The starting design is a nanobody modelled against a DUF2190 family protein from Alphaproteobacteria.

Target sequence: MKNFIQEGRYLTVPAPYNVEAGDGLQVGQIFGVAAEAALSGDDVDIDTNGAYELDKAPSQAWGLGALVYWDDTNKYCTTTASGNLLIGAATAVVAGGAGDTLGSVRLNGSARANEAV

Starting nanobody: EVQLVESGGGLVQAGGSLRLSCAASGFTGRIRHGTWYRQAPGKEREWVAAILSFDVTHYADSVKGRFTISRDNSKNTVYLQMNSLKPEDTAVYYCNVPSRSLRTISESYWGQGTQVTVSS

Backbone model:
Amino acid sequence: MKNFIQEGRYLTVPAPYNVEAGDGLQVGQIFGVAAEAALSGDDVDIDTNGAYELDKAPSQAWGLGALVYWDDTNKYCTTTASGNLLIGAATAVVAGGAGDTLGSVRLNGSARANEAV
Amino acid sequence: EVQLVESGGGLVQAGGSLRLSCAASGFTGRIRHGTWYRQAPGKEREWVAAILSFDVTHYADSVKGRFTISRDNSKNTVYLQMNSLKPEDTAVYYCNVPSRSLRTISESYWGQGTQVTVSS
Repeated sequence: MKNFIQEGRYLTVPAPYNVEAGDGLQVGQIFGVAAEAALSGDDVDIDTNGAYELDKAPSQAWGLGALVYWDDTNKYCTTTASGNLLIGAATAVVAGGAGDTLGSVRLNGSARANEAV
Repeated sequence: EVQLVESGGGLVQAGGSLRLSCAASGFTGRIRHGTWYRQAPGKEREWVAAILSFDVTHYADSVKGRFTISRDNSKNTVYLQMNSLKPEDTAVYYCNVPSRSLRTISESYWGQGTQVTVSS
């Protein structure tokens, strides 16, 4: 293929804020998980696919297969669609207690508009 | 193996302050989440505070404005600064750090607890 550049699962993007390895980040309508630490403005490699443990909105239970969105204001995953970017689906049930702040997400690897407010 | 040790509890008069520490050993990465729970005699364990990635913090209503959670990853330690203590804050305080592994997602690490007693 003369027009093939690379597989599109992994991308290099300018970090939109300081990140550690394993943090979620959003650049425009692209979401991925940082492969390494980076300061804001530095290039960082991200995985746009795969299953990851990510920060979850507290007091919000997830069902298996629930649609998951990234809230780039609060820097966590949520099942609340309004204003947030659809990033994939939950891979496990998570309880809705105030201390239940991690969830497992399979990333969809797609660019999308944020959901309407 | 990860071990959590709480410290900084004690006896204090109402209106006083204490700072609890939760030191982690055997932890190979940065602490991303730290959580404090407490259990008073004869009561169920209740959630107190959490600190998430990006330093996002959350508090139970009963402690909001009085307690502050923080962490220092250079020391693998989570802190709970407790100000304006009340007799109803008397409890054993536990820290919790969730497992990072998907293979053990239902597991988390707990400390043995530290007693806080607030006299009137």

Every structure and outcome here is a model's prediction, and none is an experimental measurement. Numbering runs sequentially along each chain rather than by an antibody scheme, and all substitutions are in the nanobody.

In CDR1, R30 and R32 form salt bridges with the target's E20 and D23 respectively, while H33 hydrogen-bonds to target D55 and T101. In CDR2, L52 rests against target T101, S53 hydrogen-bonds to target D55, F54 lies among target Y17, V19, D23 and K75, and H58 meets target P58. Framework W47 touches target A98, and P98 in CDR3 touches target L102.

Would H33Y with L102W give a better binder than the starting design?

No, a far worse one is predicted, and both are dropped. The variant cannot be placed reliably on the target. Tyrosine may be too bulky for H33's site beside target D55, T101 and L102. The nanobody's own L102, in CDR3, has no stable contact beforehand, but either substitution could be responsible.

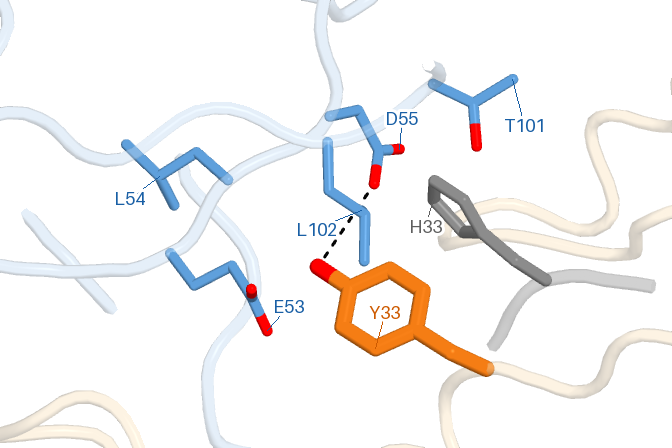
H33Y near target D55, T101 and L102, with the old side chain gray, the new one orange and target residues blue. These views use one predicted model apiece and draw its polar contacts as dashes; the text follows the consensus of the predictions, so the two can differ.

What is the expected affinity change for H58A?

A large increase, making this the best design so far. Alanine still touches target P58, but the nanobody repositions: R32 gains contact with target E20 and V56 with target Y76, while H33 stops pressing against target D55. Removing the ring plausibly lets CDR2 settle more comfortably.

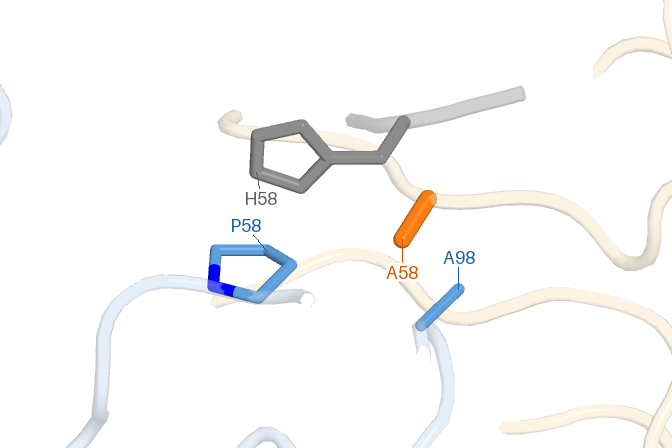
H58A with target P58 and A98.

Does V56I make the nanobody a weaker binder?

Yes, much weaker in the prediction, so valine stays. V56, in CDR2, rests against target N74 and Y76, whereas the isoleucine variant finds no dependable placement. There may be no room for an extra carbon.

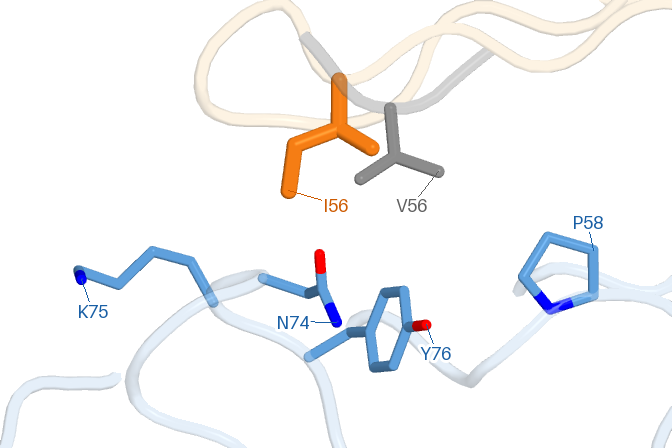
V56I with target P58, N74, K75 and Y76.

Does F54L leave affinity intact?

No, predicted affinity drops sharply, and phenylalanine is retained. Leucine reaches the same target residues, Y17, D23 and K75, but R32 loses touch with target E20 and A58 with target P58. A branched side chain may seat the loop differently from a flat ring.

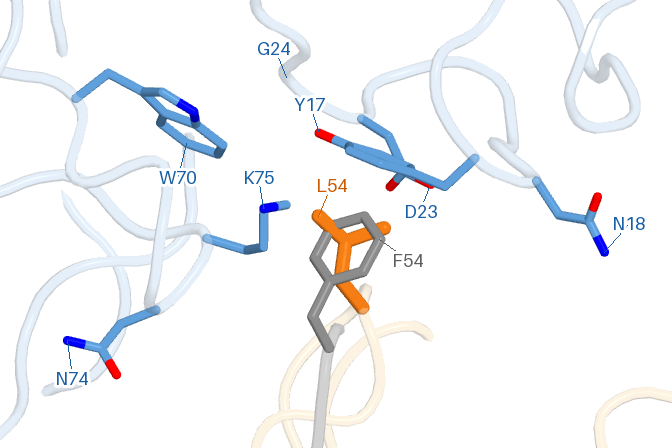
F54L with target Y17, D23, W70 and K75.

Is V56A a favourable change for binding?

No, it is predicted to be unfavourable and is set aside. Alanine keeps contact with target Y76 but no longer reaches target N74, although the nanobody's L102 picks up target Y52. Together with V56I, this suggests a site suited to something of valine's size.

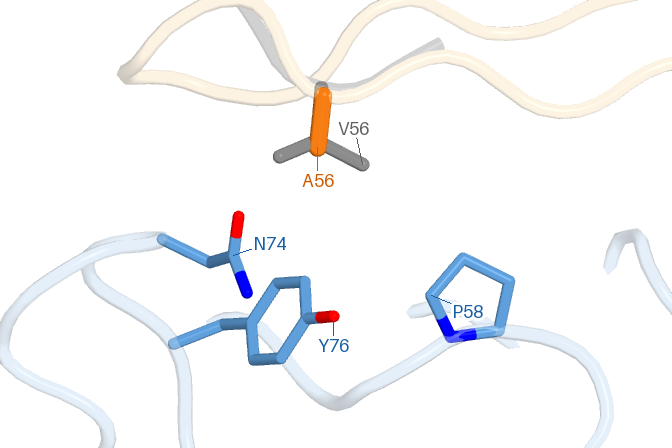
V56A with target P58, N74 and Y76.

Would F54E improve on the best design so far?

No, an about equivalent binder is predicted, so F54 stays. Glutamate leaves target Y17 and D23 to lie against target N74 and K75, whose positive charge may suit it. The nanobody moves, gaining a backbone hydrogen bond from G29 to target E20 but losing the one from S53 to target D55. Other contacts are also traded, and the changes seem to cancel.

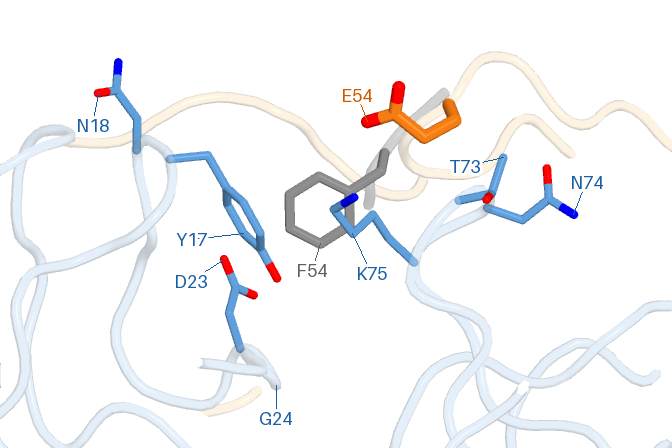
F54E with target Y17, D23, N74 and K75.

What affinity change is expected from R32E with S53L?

A large decrease, and neither is kept. No convincing complex emerges. Glutamate puts a negative charge where R32 pairs with target D23, and leucine removes the hydroxyl that bonds to target D55. Both look ill suited to an acidic surface, though their effects cannot be separated.

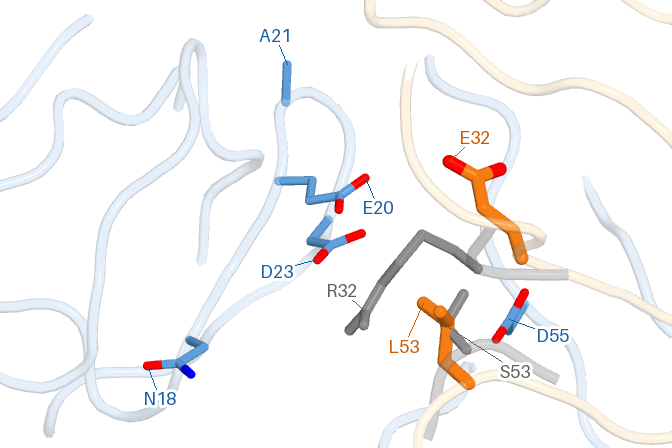
R32E and S53L with target E20, D23 and D55.

Does H33V with Y59M weaken binding?

Yes, binding is predicted to weaken, so the pair is discarded. Valine touches target T101 and L102 but cannot make histidine's hydrogen bond to T101. In CDR2, Y59 only grazes target A98, and methionine finds no lasting partner. The nanobody also shifts, bringing L52 onto target P58 and loosening R32 from target E20. Either substitution may contribute.

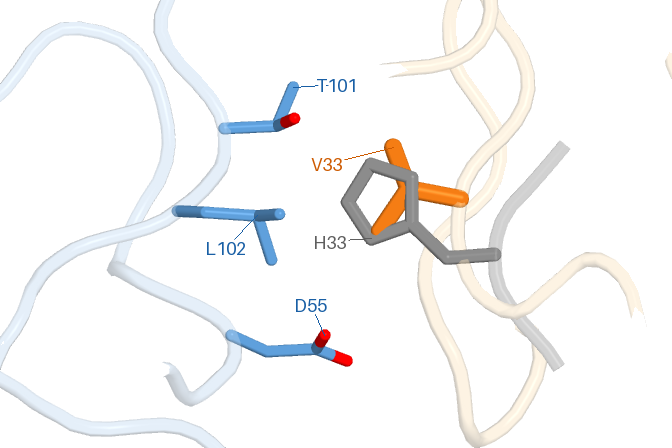
H33V with target D55, T101 and L102.

Does affinity hold up under R30N with P98W?

It does better than that: predicted affinity rises, and this becomes the best design so far. R30 by now merely touches target E20, whereas asparagine also hydrogen-bonds to it. Tryptophan keeps proline's contact with target L102 and offers a broader nonpolar face. In the adjusted complex, R32 forms a salt bridge with target E20, H33 presses against target D55 and L52 meets target P58, while W47 leaves target G99. The credit belongs to the pair.

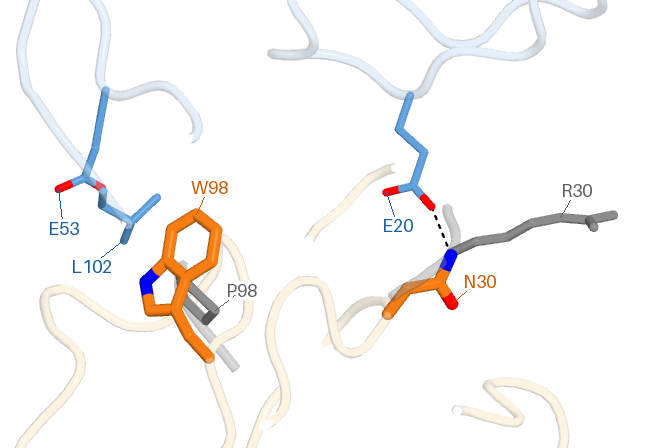
R30N and P98W with target E20, E53 and L102.

Would S53T be a favourable change?

No, the prediction is unfavourable, and serine stays. Threonine preserves the backbone and side-chain hydrogen bonds to target D55, yet R32 loosens against target E20 and the nanobody's I105 leaves target L102. The added methyl group may nudge a closely fitted loop.

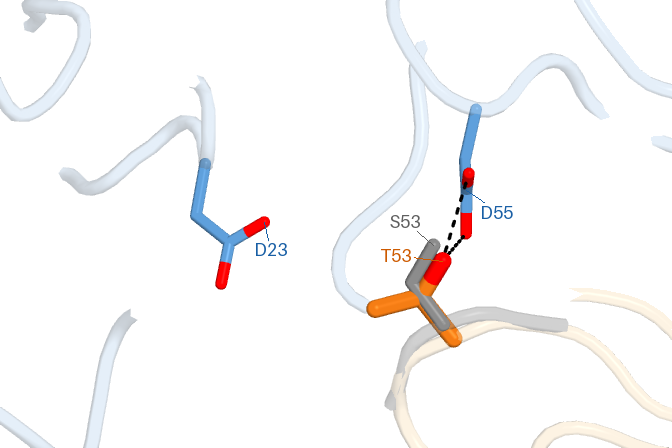
S53T with target D23 and D55.

Would ordering V56T give a better binder?

Yes, a better one is predicted, and it is carried forward. Threonine keeps valine's contacts with target N74 and Y76 and adds a hydrogen bond to the backbone of N74. It probably works by supplying a hydroxyl in nearly the same shape, where the larger isoleucine and smaller alanine both fare worse.

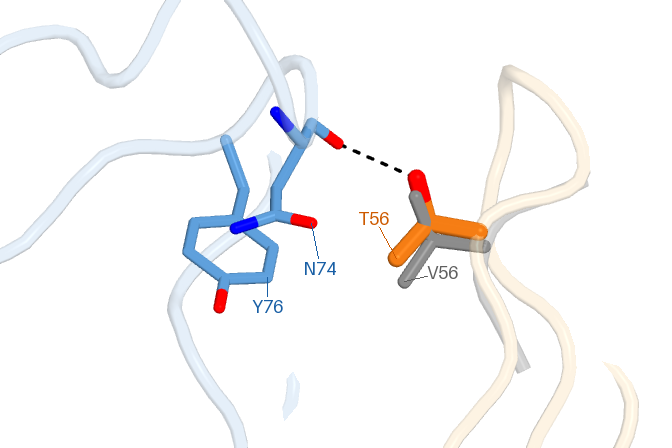
V56T with target N74 and Y76.

How is affinity expected to change with H33S and A58M?

It is expected to fall steeply, so neither is adopted. Serine only brushes target T101, giving up histidine's hydrogen bonds and close fit. Methionine still touches target P58, but L52 trades that residue for target D55, and T56 loses target Y76. Renewed bulk at position 58 may add to the damage, though this variant cannot tell.

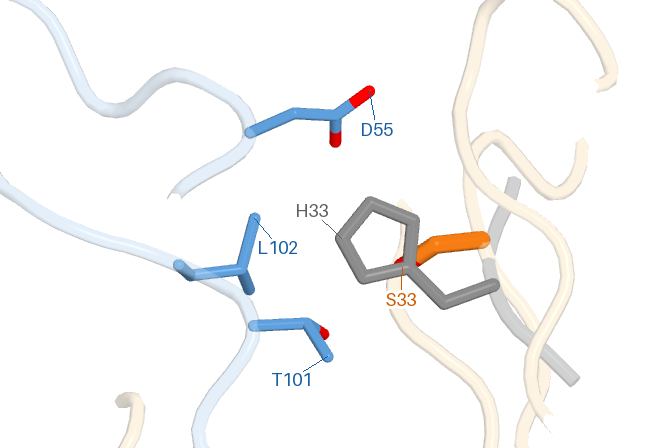
H33S with target D55, T101 and L102.

Does R100G make this a weaker binder?

Yes, a far weaker one by prediction, and arginine is kept. R100, in CDR3, forms a salt bridge with target D23 and hydrogen-bonds to the backbone of target A21 and G22. Glycine holds none of these, and the nanobody slides, loosening R32 from target E20 and H33 from target D55. New contacts elsewhere apparently cannot replace this anchor.

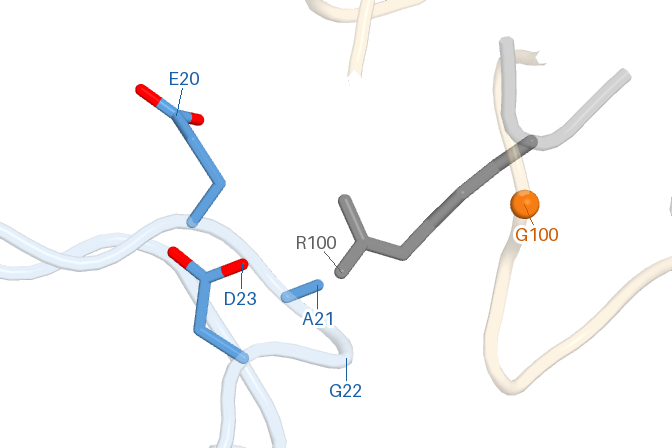
R100G with target E20, A21, G22 and D23.

Is affinity preserved with F54D?

No, a large drop is predicted, so F54 remains. The variant has no trustworthy placement. Since glutamate is tolerated in an earlier design, charge alone is an unlikely explanation. The shorter aspartate may hold its charge near target D23 without reaching a comfortable position by target K75.

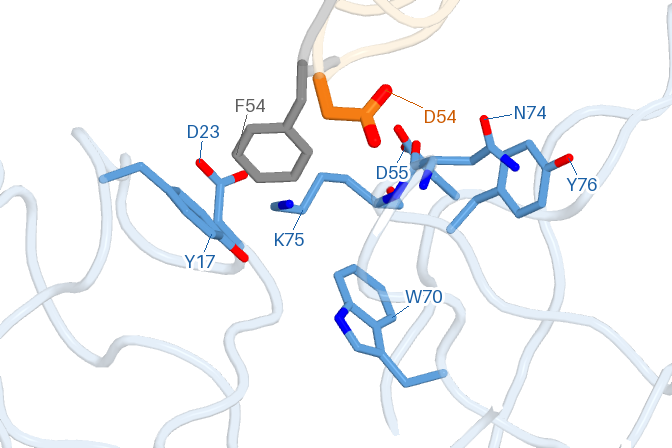
F54D laid onto the earlier design's pose, with target Y17, D23, N74 and K75.

Does H33N favour binding?

No, it is predicted to be strongly unfavourable and is left behind. Asparagine still hydrogen-bonds to target D55 and T101, but loses the ring's close fit against them and target L102. L52 also leaves target P58 for target D55 and Y76. Hydrogen bonds alone therefore seem insufficient at position 33.

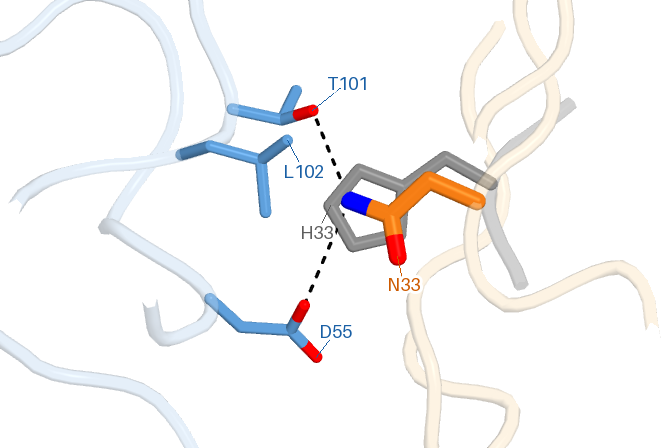
H33N with target D55, T101 and L102.

Would L52E with R100K beat the best design so far?

No, a far worse binder is predicted, and both are dropped. The complex cannot be modelled with confidence. Glutamate brings charge to leucine's contact with target P58 and T101. Lysine stays positive but lacks arginine's broad hydrogen-bonding head for target A21, G22 and D23. Either could account for the loss.

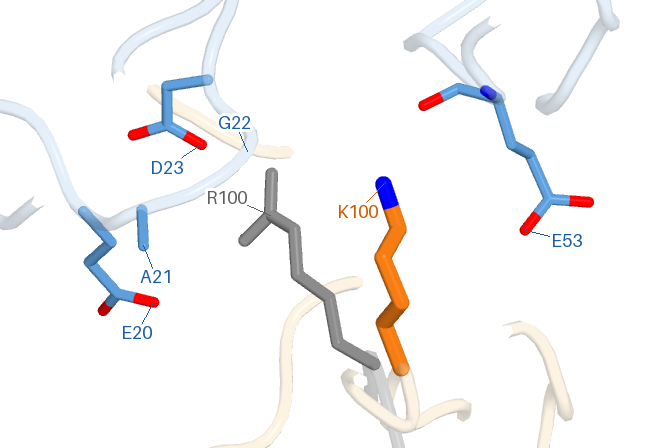
R100K laid onto the earlier design's pose, with target E20, A21, G22 and D23.

What is the expected effect of S53D on affinity?

A large decrease, so serine stays. No reliable binding arrangement is found. Aspartate replaces a hydrogen-bond donor to target D55 with a like charge, which probably repels it.

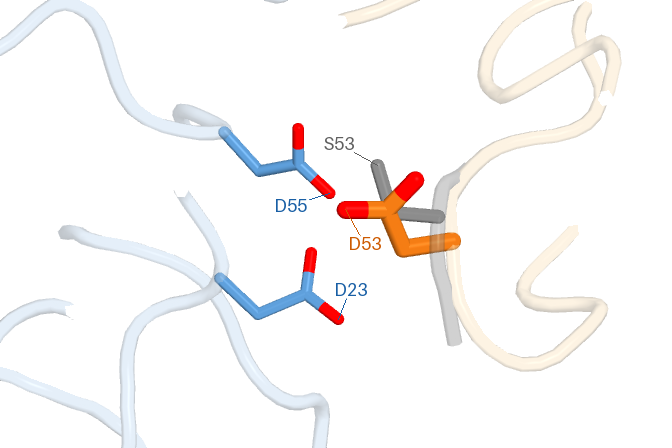
S53D with target D23 and D55.

The best design overall carries R30N, V56T, H58A and P98W. It is predicted to bind far better than the start, with a confidently modelled interface.

Final nanobody: EVQLVESGGGLVQAGGSLRLSCAASGFTGNIRHGTWYRQAPGKEREWVAAILSFDTTAYADSVKGRFTISRDNSKNTVYLQMNSLKPEDTAVYYCNVWSRSLRTISESYWGQGTQVTVSS

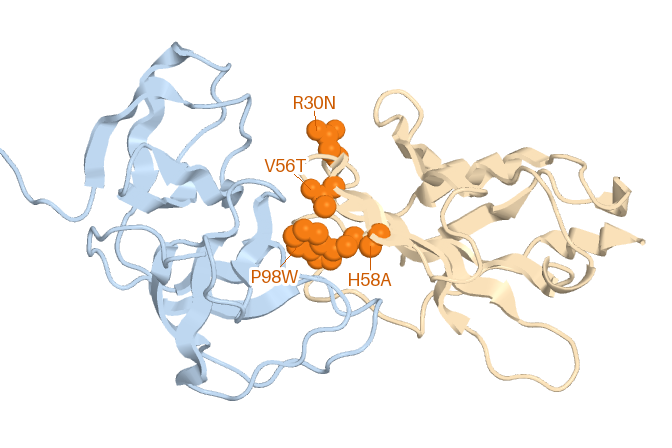
The whole final complex, with the target pale blue, the nanobody pale orange and side chains that differ from the start as orange spheres.

The predictions favour a binder that meets the target's acidic E20, D23 and D55 with positive charges and hydrogen-bond donors. On the nanobody, that means arginines at 32 and 100, a small serine at 53, and a histidine at 33, which both bonds and fills space. N30 beside target E20 and W98 against target L102 are favoured as a pair.

Along CDR2, the predictions favour a close fit: leucine at 52 and a small alanine at 58 against target P58, and threonine at 56 against target N74 and Y76. Phenylalanine suits position 54, where glutamate is about equivalent in the one design tested but leucine and aspartate fare far worse.

They argue against an acid facing target D55, removing the arginine at 100, and even modest extra bulk at 53 or 56. Keeping a residue's own contacts is no guarantee either, as F54L and S53T both do so while predicted binding falls.